The target was the PapB/FocB family fimbrial expression transcriptional regulator from Enterobacteriaceae, possibly a single domain of it.

Target sequence: MSSLLNGGKMFLHLRPGEVSDEMFYSLIDLSSIRSEKVVNALRDHFVESKRRVDVCSKYNVNPGYLSIKIKELQGINSKAINYYQHYNQKMGVTKIS

Starting binder, a minibinder of 91 residues: SEEEEEEEEEELNEEEQLEIVFVLIRDVPKLVEEVKKTGNEKKALKELKRIIKKEGPGLSREVKKIVLLIFRMLINQAKREAEEEEEEEEQ

This is the structural model for those sequences.
Amino acid sequence: MSSLLNGGKMFLHLRPGEVSDEMFYSLIDLSSIRSEKVVNALRDHFVESKRRVDVCSKYNVNPGYLSIKIKELQGINSKAINYYQHYNQKMGVTKIS
Amino acid sequence: SEEEEEEEEEELNEEEQLEIVFVLIRDVPKLVEEVKKTGNEKKALKELKRIIKKEGPGLSREVKKIVLLIFRMLINQAKREAEEEEEEEEQ
Repeated sequence: MSSLLNGGKMFLHLRPGEVSDEMFYSLIDLSSIRSEKVVNALRDHFVESKRRVDVCSKYNVNPGYLSIKIKELQGINSKAINYYQHYNQKMGVTKIS
Repeated sequence: SEEEEEEEEEELNEEEQLEIVFVLIRDVPKLVEEVKKTGNEKKALKELKRIIKKEGPGLSREVKKIVLLIFRMLINQAKREAEEEEEEEEQ
């Protein structure tokens, strides 16, 4: 495991089953995703660790469309991590001097 | 004299944003520690939202939501770290 994960354990990538319900809805709130069936499919995937094939079947969501929305949430996650790490690095560099 | 930084992405009052976000980000770990001890995420979230309203009226909606997302990330990680520490002690 990387020391970055131990040192603050921020998600570098969203992993199915490792996203809490509250974190998931925070990601949705930052996204443009509003369709109930797509949100429910994504929730089952990220929070309940259901496979993409299974959630697409259950909610009648196109697999290519779901893949695009998964990438959107991954991008939002990456943006938040970069924002947090960027701020921490700026504060740390100032203290070093 | 005004500072001019060569940042490709910054367009807003950087100094005010940094100060406010820094205060919010410093408070987030303290709230996370309280959740680790009490288990009460809802109380900590309400307190964070109160702090954002009080300290961050000039922040954009996106930045406020990013702070909230960071809170959720750290809570999730703290729970995972506690589970991993128990596994290491068993080995």

All structures and binding outcomes reported here were computed, and none was measured.

The first trial carried the mutation valine 63 to leucine, on helix 3 of the binder. After this mutation, the binder was predicted to show a gain in affinity over the template, the name used here for the best design so far, which at this point was the starting design. Valine 63 had rested against Tyr83 of the target, and leucine kept that contact. Ile25, on helix 1 of the binder, now reached Tyr83 as well. The slightly larger nonpolar side chain probably covered the tyrosine ring better. Leucine 63 was carried forward into the template.

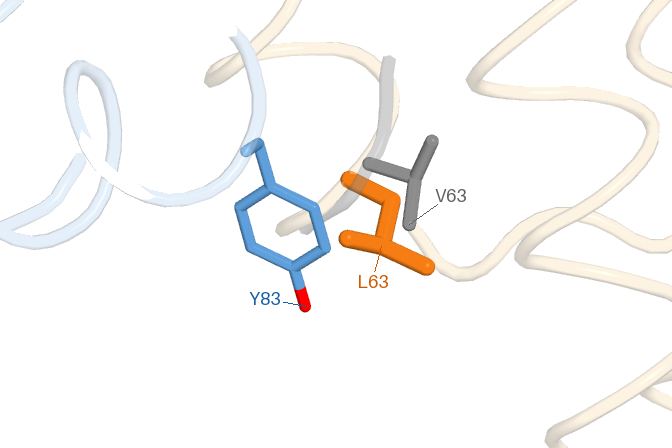
Close-up of valine 63 to leucine beside target Tyr83, with the old side chain in gray, the new one in orange and the target residue in blue. In every panel, a dashed line is a polar contact in that particular model; the text counts only contacts that most of the models share.

The second trial combined leucine 18 to phenylalanine, on helix 1, with glutamate 62 to phenylalanine, on helix 3. Against the template, the double mutant was predicted to be the weaker binder. Leu18 had lain on target Tyr83, whereas Phe18 held no lasting contact with the target. Glu62 had formed a salt bridge with target Lys79; Phe62 lay against Lys79 and Leu30 instead. Binder Lys65 also lost its hydrogen bond to the backbone of target Asp29. An uncharged ring cannot replace a salt bridge, which may have contributed, but the trial did not separate the two mutations. The template was unchanged.

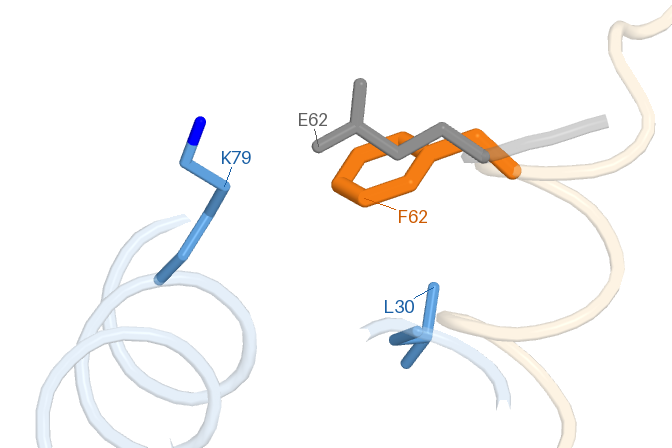
Close-up of glutamate 62 to phenylalanine, with target residues Leu30 and Lys79.

The third trial tested phenylalanine 22 to leucine, on helix 1. With this mutation, the binder was predicted to rank below the template. Phe22 had been in contact with His86, Tyr87 and Lys90 near the end of the target chain. Leu22 kept no stable contact there, and binder Ile25 lost its hold on Tyr83. Leucine is smaller and has no aromatic ring, so it was probably a poorer partner for this largely aromatic patch. Phenylalanine 22 stayed in the template.

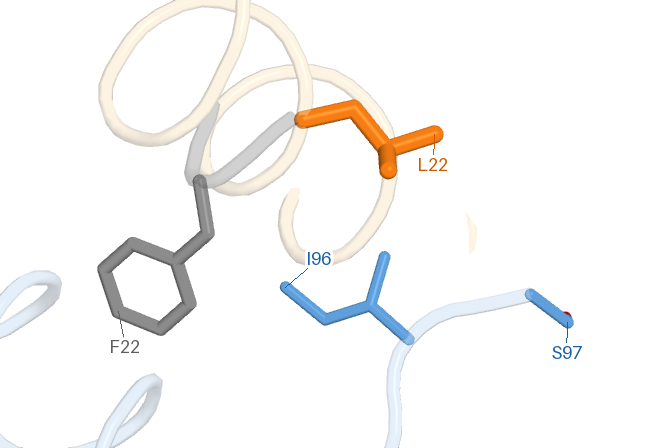
Close-up of phenylalanine 22 to leucine, with the old binder laid onto the new pose and target residues Ile96 and Ser97 drawn.

The fourth trial placed a charge in the middle of helix 3 through isoleucine 66 to lysine. Edited in this way, the binder was predicted to bind the target far less strongly than the template. Ile66 had been surrounded by target Leu30, Lys79, Ala80 and Tyr83. For Lys66 the model gave no binding arrangement that could be trusted, so its contacts cannot be described. A likely reason is that a positive charge was poorly suited to a mostly nonpolar pocket that also contains a lysine. The template kept isoleucine 66.

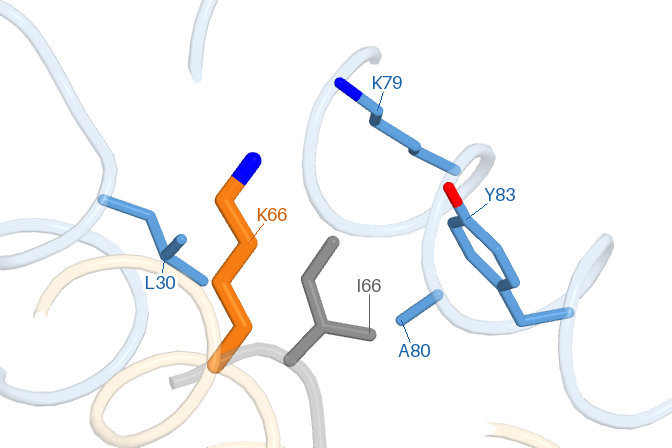
Close-up of isoleucine 66 to lysine, with the variant laid onto the earlier design's pose and target residues Leu30, Lys79, Ala80 and Tyr83 drawn.

The fifth trial introduced glutamine 77 to proline, towards the end of helix 3. After this mutation, the binder was predicted to show a loss in affinity relative to the template. Gln77 had made only glancing contact with target Ser3, Leu4 and Phe11, and Pro77 grazed Phe11 alone. The larger changes lay elsewhere on the helix: Lys65 lost its hydrogen bond to the backbone of Asp29, and Arg80 lost its salt bridge with target Glu18. Proline tends to disrupt helices, which may explain why its neighbours suffered. The template was retained.

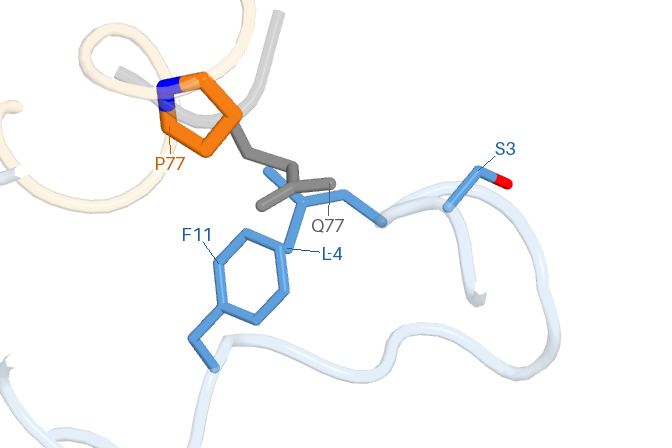
Close-up of glutamine 77 to proline, with target residues Ser3, Leu4 and Phe11.

The sixth trial enlarged a central side chain of helix 3, leucine 69 to phenylalanine. Against the template, this variant was predicted to be weaker. Leu69 had sat among target Ser26, Leu27, Leu30 and Ala80. Phe69 kept all four contacts and added Met23 and Asn77, while binder Met73 lost its contact with Ala80. The count of neighbours therefore does not explain the result; the bulkier ring may simply have fitted this site less well. Leucine 69 remained.

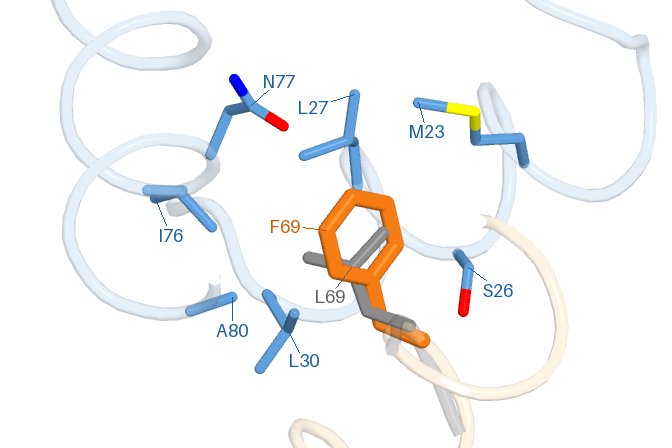
Close-up of leucine 69 to phenylalanine, with target residues Met23, Ser26, Leu27, Leu30, Ile76, Asn77 and Ala80.

The seventh trial carried leucine 74 to tyrosine, also on helix 3. With this mutation, the binder was predicted to rank below the template. Leu74 had touched target Tyr84. Tyr74 kept that contact, gained a hydrogen bond to Tyr84 and reached Phe11. In exchange, binder Ile70 lost its contacts with Ala80 and Tyr84, and Lys65 lost its hydrogen bond to Asp29. The larger, more polar side chain probably gained its own contacts at the expense of its neighbours'. Leucine 74 was kept.

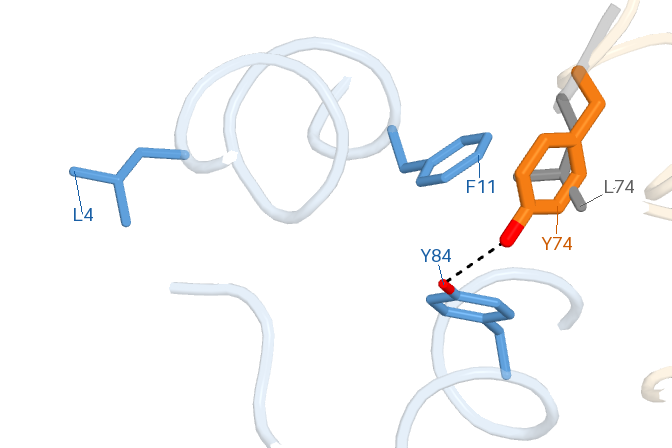
Close-up of leucine 74 to tyrosine, with target residues Leu4, Phe11 and Tyr84.

The eighth trial paired phenylalanine 22 to leucine with isoleucine 66 to leucine. Edited by both mutations, the binder was predicted to bind the target less strongly than the template. Here Leu22 retained the contacts of Phe22 with His86, Tyr87 and Lys90, and Leu66 retained those of Ile66 with Leu30, Lys79, Ala80 and Tyr83. Binder Leu18 even gained His86. The contacts do not account for the loss. Leucine 22 had also been unfavourable alone, but the share due to leucine 66 is unknown. Neither mutation was adopted.

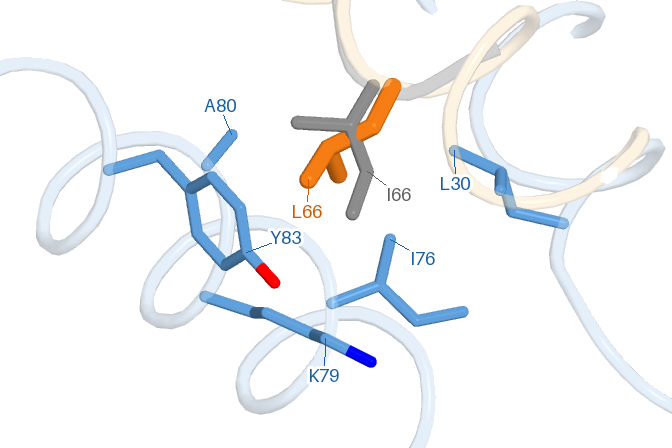
Close-up of isoleucine 66 to leucine, with target residues Leu30, Ile76, Lys79, Ala80 and Tyr83.

The ninth trial combined leucine 63 to isoleucine with leucine 74 to valine, both on helix 3. After these mutations, the binder was predicted to show a loss in affinity relative to the template. Ile63 still rested on target Tyr83 and Val74 on Tyr84, just as the two leucines had. The listed contacts thus offer no explanation. Valine is smaller than leucine and may have filled its site less fully, but the effects of the pair cannot be divided. Both leucines stayed.

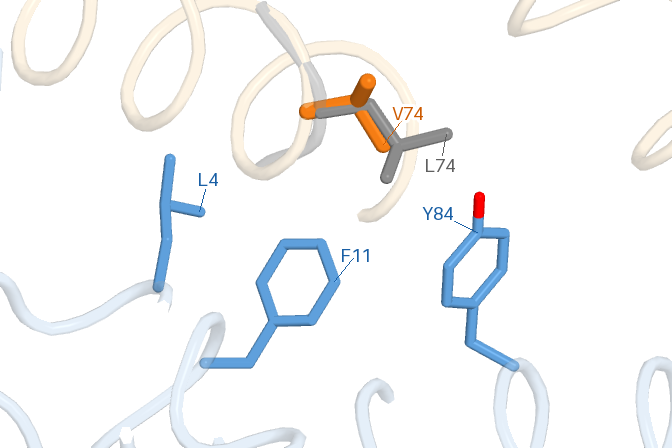
Close-up of leucine 74 to valine, with target residues Leu4, Phe11 and Tyr84.

The tenth trial joined leucine 63 to isoleucine with lysine 65 to leucine. Against the template, the pair was predicted to be weaker. Ile63 again kept its contact with target Tyr83. Lys65 had made a hydrogen bond to the backbone of Asp29 while lying against Asp29 and Leu30; Leu65 touched only Leu30. Leucine has neither the charge nor the hydrogen-bonding ability of lysine, a plausible handicap beside an aspartate, although isoleucine 63 may have contributed. The template was unchanged.

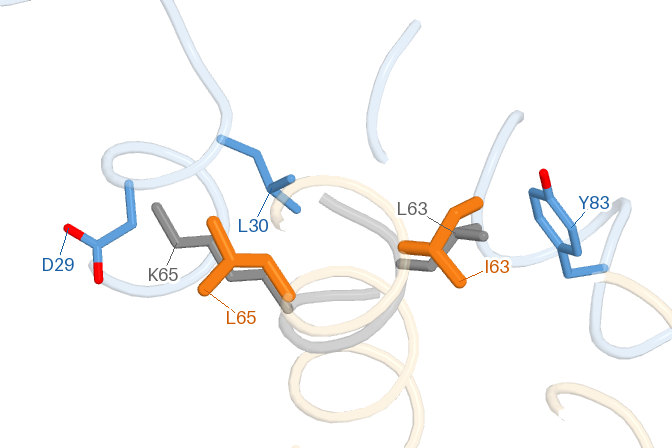
Close-up of lysine 65 to leucine and leucine 63 to isoleucine, with target residues Asp29, Leu30 and Tyr83.

The eleventh trial replaced a polar residue late in helix 3, asparagine 76 to leucine. With this mutation, the binder was predicted to rank below the template. Asn76 had formed a hydrogen bond to the backbone of target Glu18. Leu76 lost it and lay on Phe11 instead, while binder Arg80 no longer rested against Glu18. The new nonpolar contact probably did not repay the lost polar one. Asparagine 76 was retained.

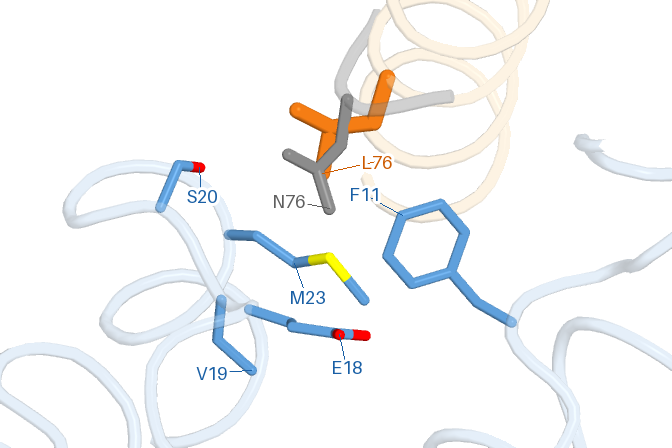
Close-up of asparagine 76 to leucine, with target residues Phe11, Glu18, Val19, Ser20 and Met23.

The twelfth trial exchanged one positive residue for another, arginine 80 to lysine, near the end of helix 3. Edited in this way, the binder was predicted to bind the target about as strongly as the template. Arg80 had lain against target Met10 and Glu18 and formed a salt bridge with Glu18. Lys80 kept the salt bridge but lost the other contacts. The preserved positive charge probably accounts for the similar result. Lys65 also lost its hydrogen bond to Asp29 here, which suggests that this bond alone was not decisive. Arginine 80 stayed in the template.

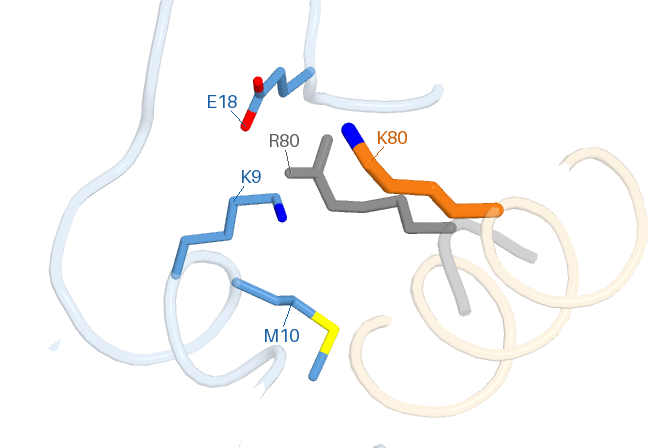
Close-up of arginine 80 to lysine, with target residues Lys9, Met10 and Glu18.

The thirteenth trial carried arginine 72 to tryptophan, on helix 3. After this mutation, the binder was predicted to show a gain in affinity over the template. Arg72 had lain against target Glu22 and Met23, and Trp72 touched the same two residues. The large aromatic side chain probably offered Met23 a broader nonpolar surface, which seems to have outweighed the loss of a positive charge near Glu22. Tryptophan 72 joined leucine 63 in the template.

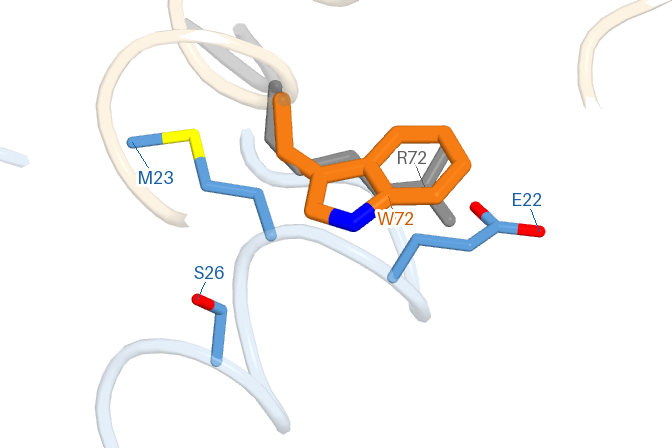
Close-up of arginine 72 to tryptophan, with target residues Glu22, Met23 and Ser26.

The fourteenth trial combined isoleucine 25 to serine, on helix 1, with arginine 80 to glutamate, on helix 3. Against the template, the double mutant was predicted to be weaker. Ile25 had covered target Tyr83, Tyr84 and Tyr87, whereas Ser25 touched only Met91. Arg80 had made a hydrogen bond to the backbone of Gly17 and lain on Glu18; Glu80 lay on Met10, with its negative charge close to that of Glu18. The binder also shifted, and Phe22 lost His86 and Tyr87. Lost nonpolar cover and charge repulsion are both plausible causes, which the trial did not separate. Neither mutation was kept.

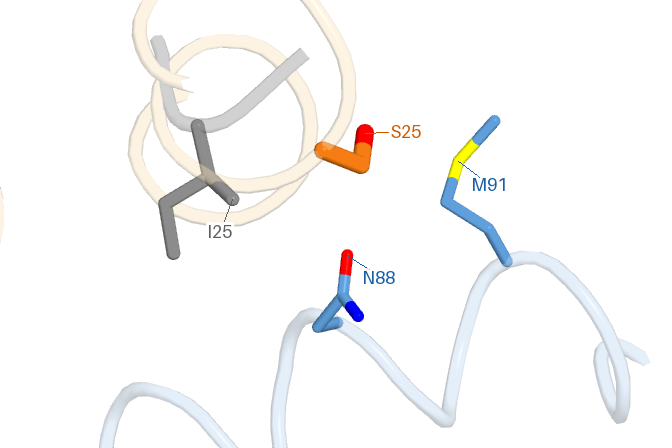
Close-up of isoleucine 25 to serine, with the old binder laid onto the new pose and target residues Asn88 and Met91 drawn.

The fifteenth trial reversed a charge on helix 3, glutamate 62 to arginine. With this mutation, the binder was predicted to rank alongside the template. Glu62 had formed a salt bridge with target Lys79. Arg62 gave that up, but lay on Leu30 and made a hydrogen bond to its backbone, while binder Gln77 gained Phe11. The new contacts probably compensated for the lost salt bridge. Without a predicted gain, glutamate 62 remained.

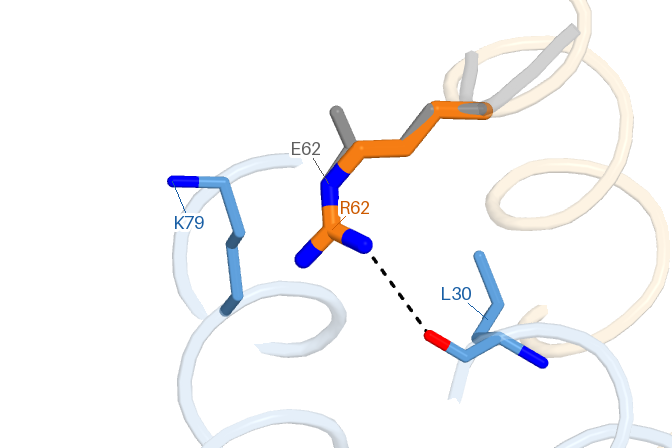
Close-up of glutamate 62 to arginine, with target residues Leu30 and Lys79.

The sixteenth trial repeated glutamate 62 to arginine together with arginine 26 to histidine, on helix 1. Edited by both mutations, the binder was predicted to bind the target about as strongly as the template. Arg26 had rested on target Tyr87; His26 did the same and added a hydrogen bond to it. Arg62 again engaged Leu30, now with its positive charge near that of Lys79. Since arginine 62 had been neutral alone, histidine 26 probably added little either way. The template was unchanged.

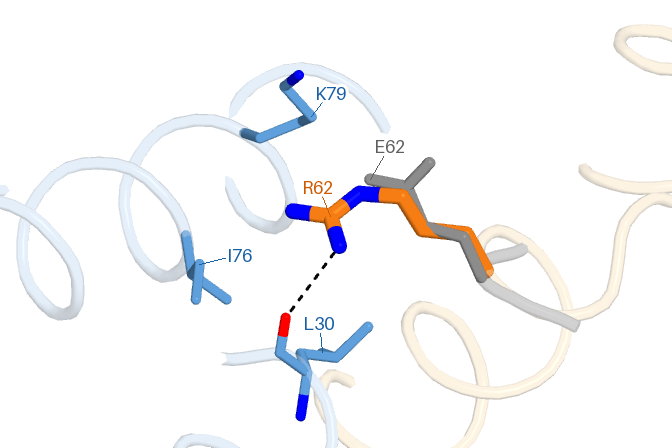
Close-up of glutamate 62 to arginine in the double mutant, with target residues Leu30, Ile76 and Lys79.

The seventeenth trial combined glutamate 62 to leucine with leucine 63 to serine. After these mutations, the binder was predicted to show a large loss in affinity relative to the template. Leu62 had no salt bridge with target Lys79 and only brushed Leu30. Ser63 held no stable contact, where Leu63 had covered Tyr83, and binder Ile25 lost Tyr83 too. A small polar serine was probably a poor substitute beside that aromatic ring, though the pair does not show how much each mutation cost. Both original residues stayed.

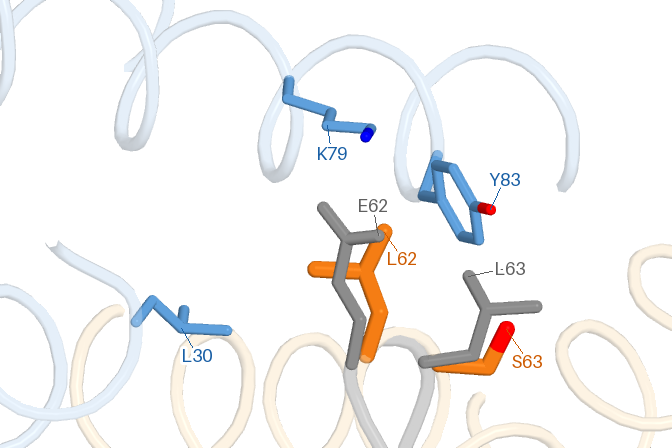
Close-up of glutamate 62 to leucine and leucine 63 to serine, with target residues Leu30, Lys79 and Tyr83.

The eighteenth trial joined proline 29 to valine, at the end of helix 1, with lysine 42 to glutamine, on helix 2. Against the template, the double mutant was predicted to be stronger. Pro29 had only skimmed target Tyr84, and Val29 skimmed Tyr84 and Tyr87. Residue 42 had no lasting contact with the target before or after. These contacts explain little of the gain; valine generally suits a helix better than proline, which may have helped. Credit cannot be assigned to either mutation, and both entered the template.

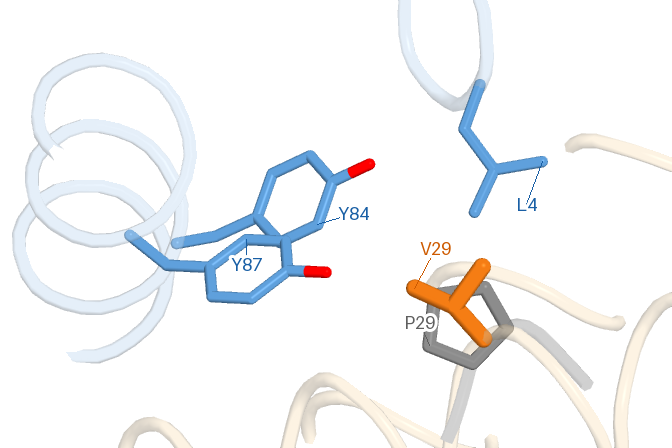
Close-up of proline 29 to valine, with target residues Leu4, Tyr84 and Tyr87.

This last template was the best design overall, and its predicted affinity was far better than that of the starting binder. It differed by four mutations: proline 29 to valine, lysine 42 to glutamine, valine 63 to leucine and arginine 72 to tryptophan.

Final binder: SEEEEEEEEEELNEEEQLEIVFVLIRDVVKLVEEVKKTGNEQKALKELKRIIKKEGPGLSRELKKIVLLIFWMLINQAKREAEEEEEEEEQ

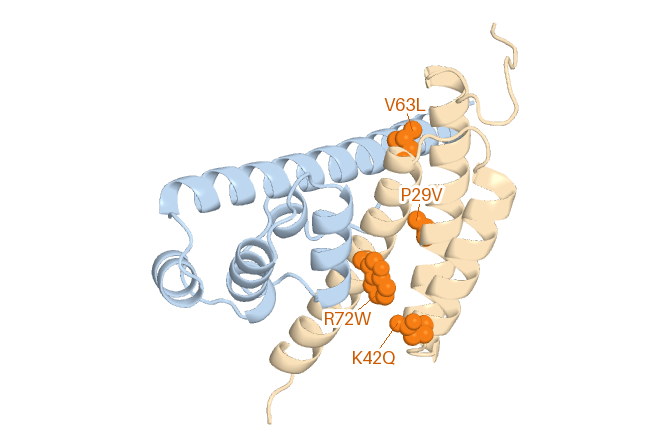
The whole final complex, with the target in pale blue, the binder in pale orange and the side chains that differ from the start shown as orange spheres.

Taken together, the predictions favored a binder that places a nonpolar face of helix 3, supported by helix 1, against this target. On helix 1, position 22 favored phenylalanine beside His86 and Tyr87, and position 25 appeared to need a nonpolar residue over the tyrosines, although serine was tried there only in a pair. On helix 3, leucine was favored at 63, 69 and 74, and a nonpolar residue at 66, where lysine was far worse. Tryptophan was favored at 72, next to Met23. Size alone was no guide, since larger aromatic residues at 69 and 74 were predicted to weaken binding.

Polar positions had their own demands. Asparagine was favored at 76, near the backbone of Glu18, and a positive residue at 80, near its side chain. Lysine at 65 suited the surroundings of Asp29, but its replacement was tested only in a pair. Position 62 accepted glutamate or arginine, while the nonpolar residues tried there appeared only in weaker pairs. The predictions advised against proline at 77, charge in the nonpolar centre and, more tentatively, negative charge near Glu18. The benefit seen with valine 29 and glutamine 42 belongs to the pair until each is tested alone.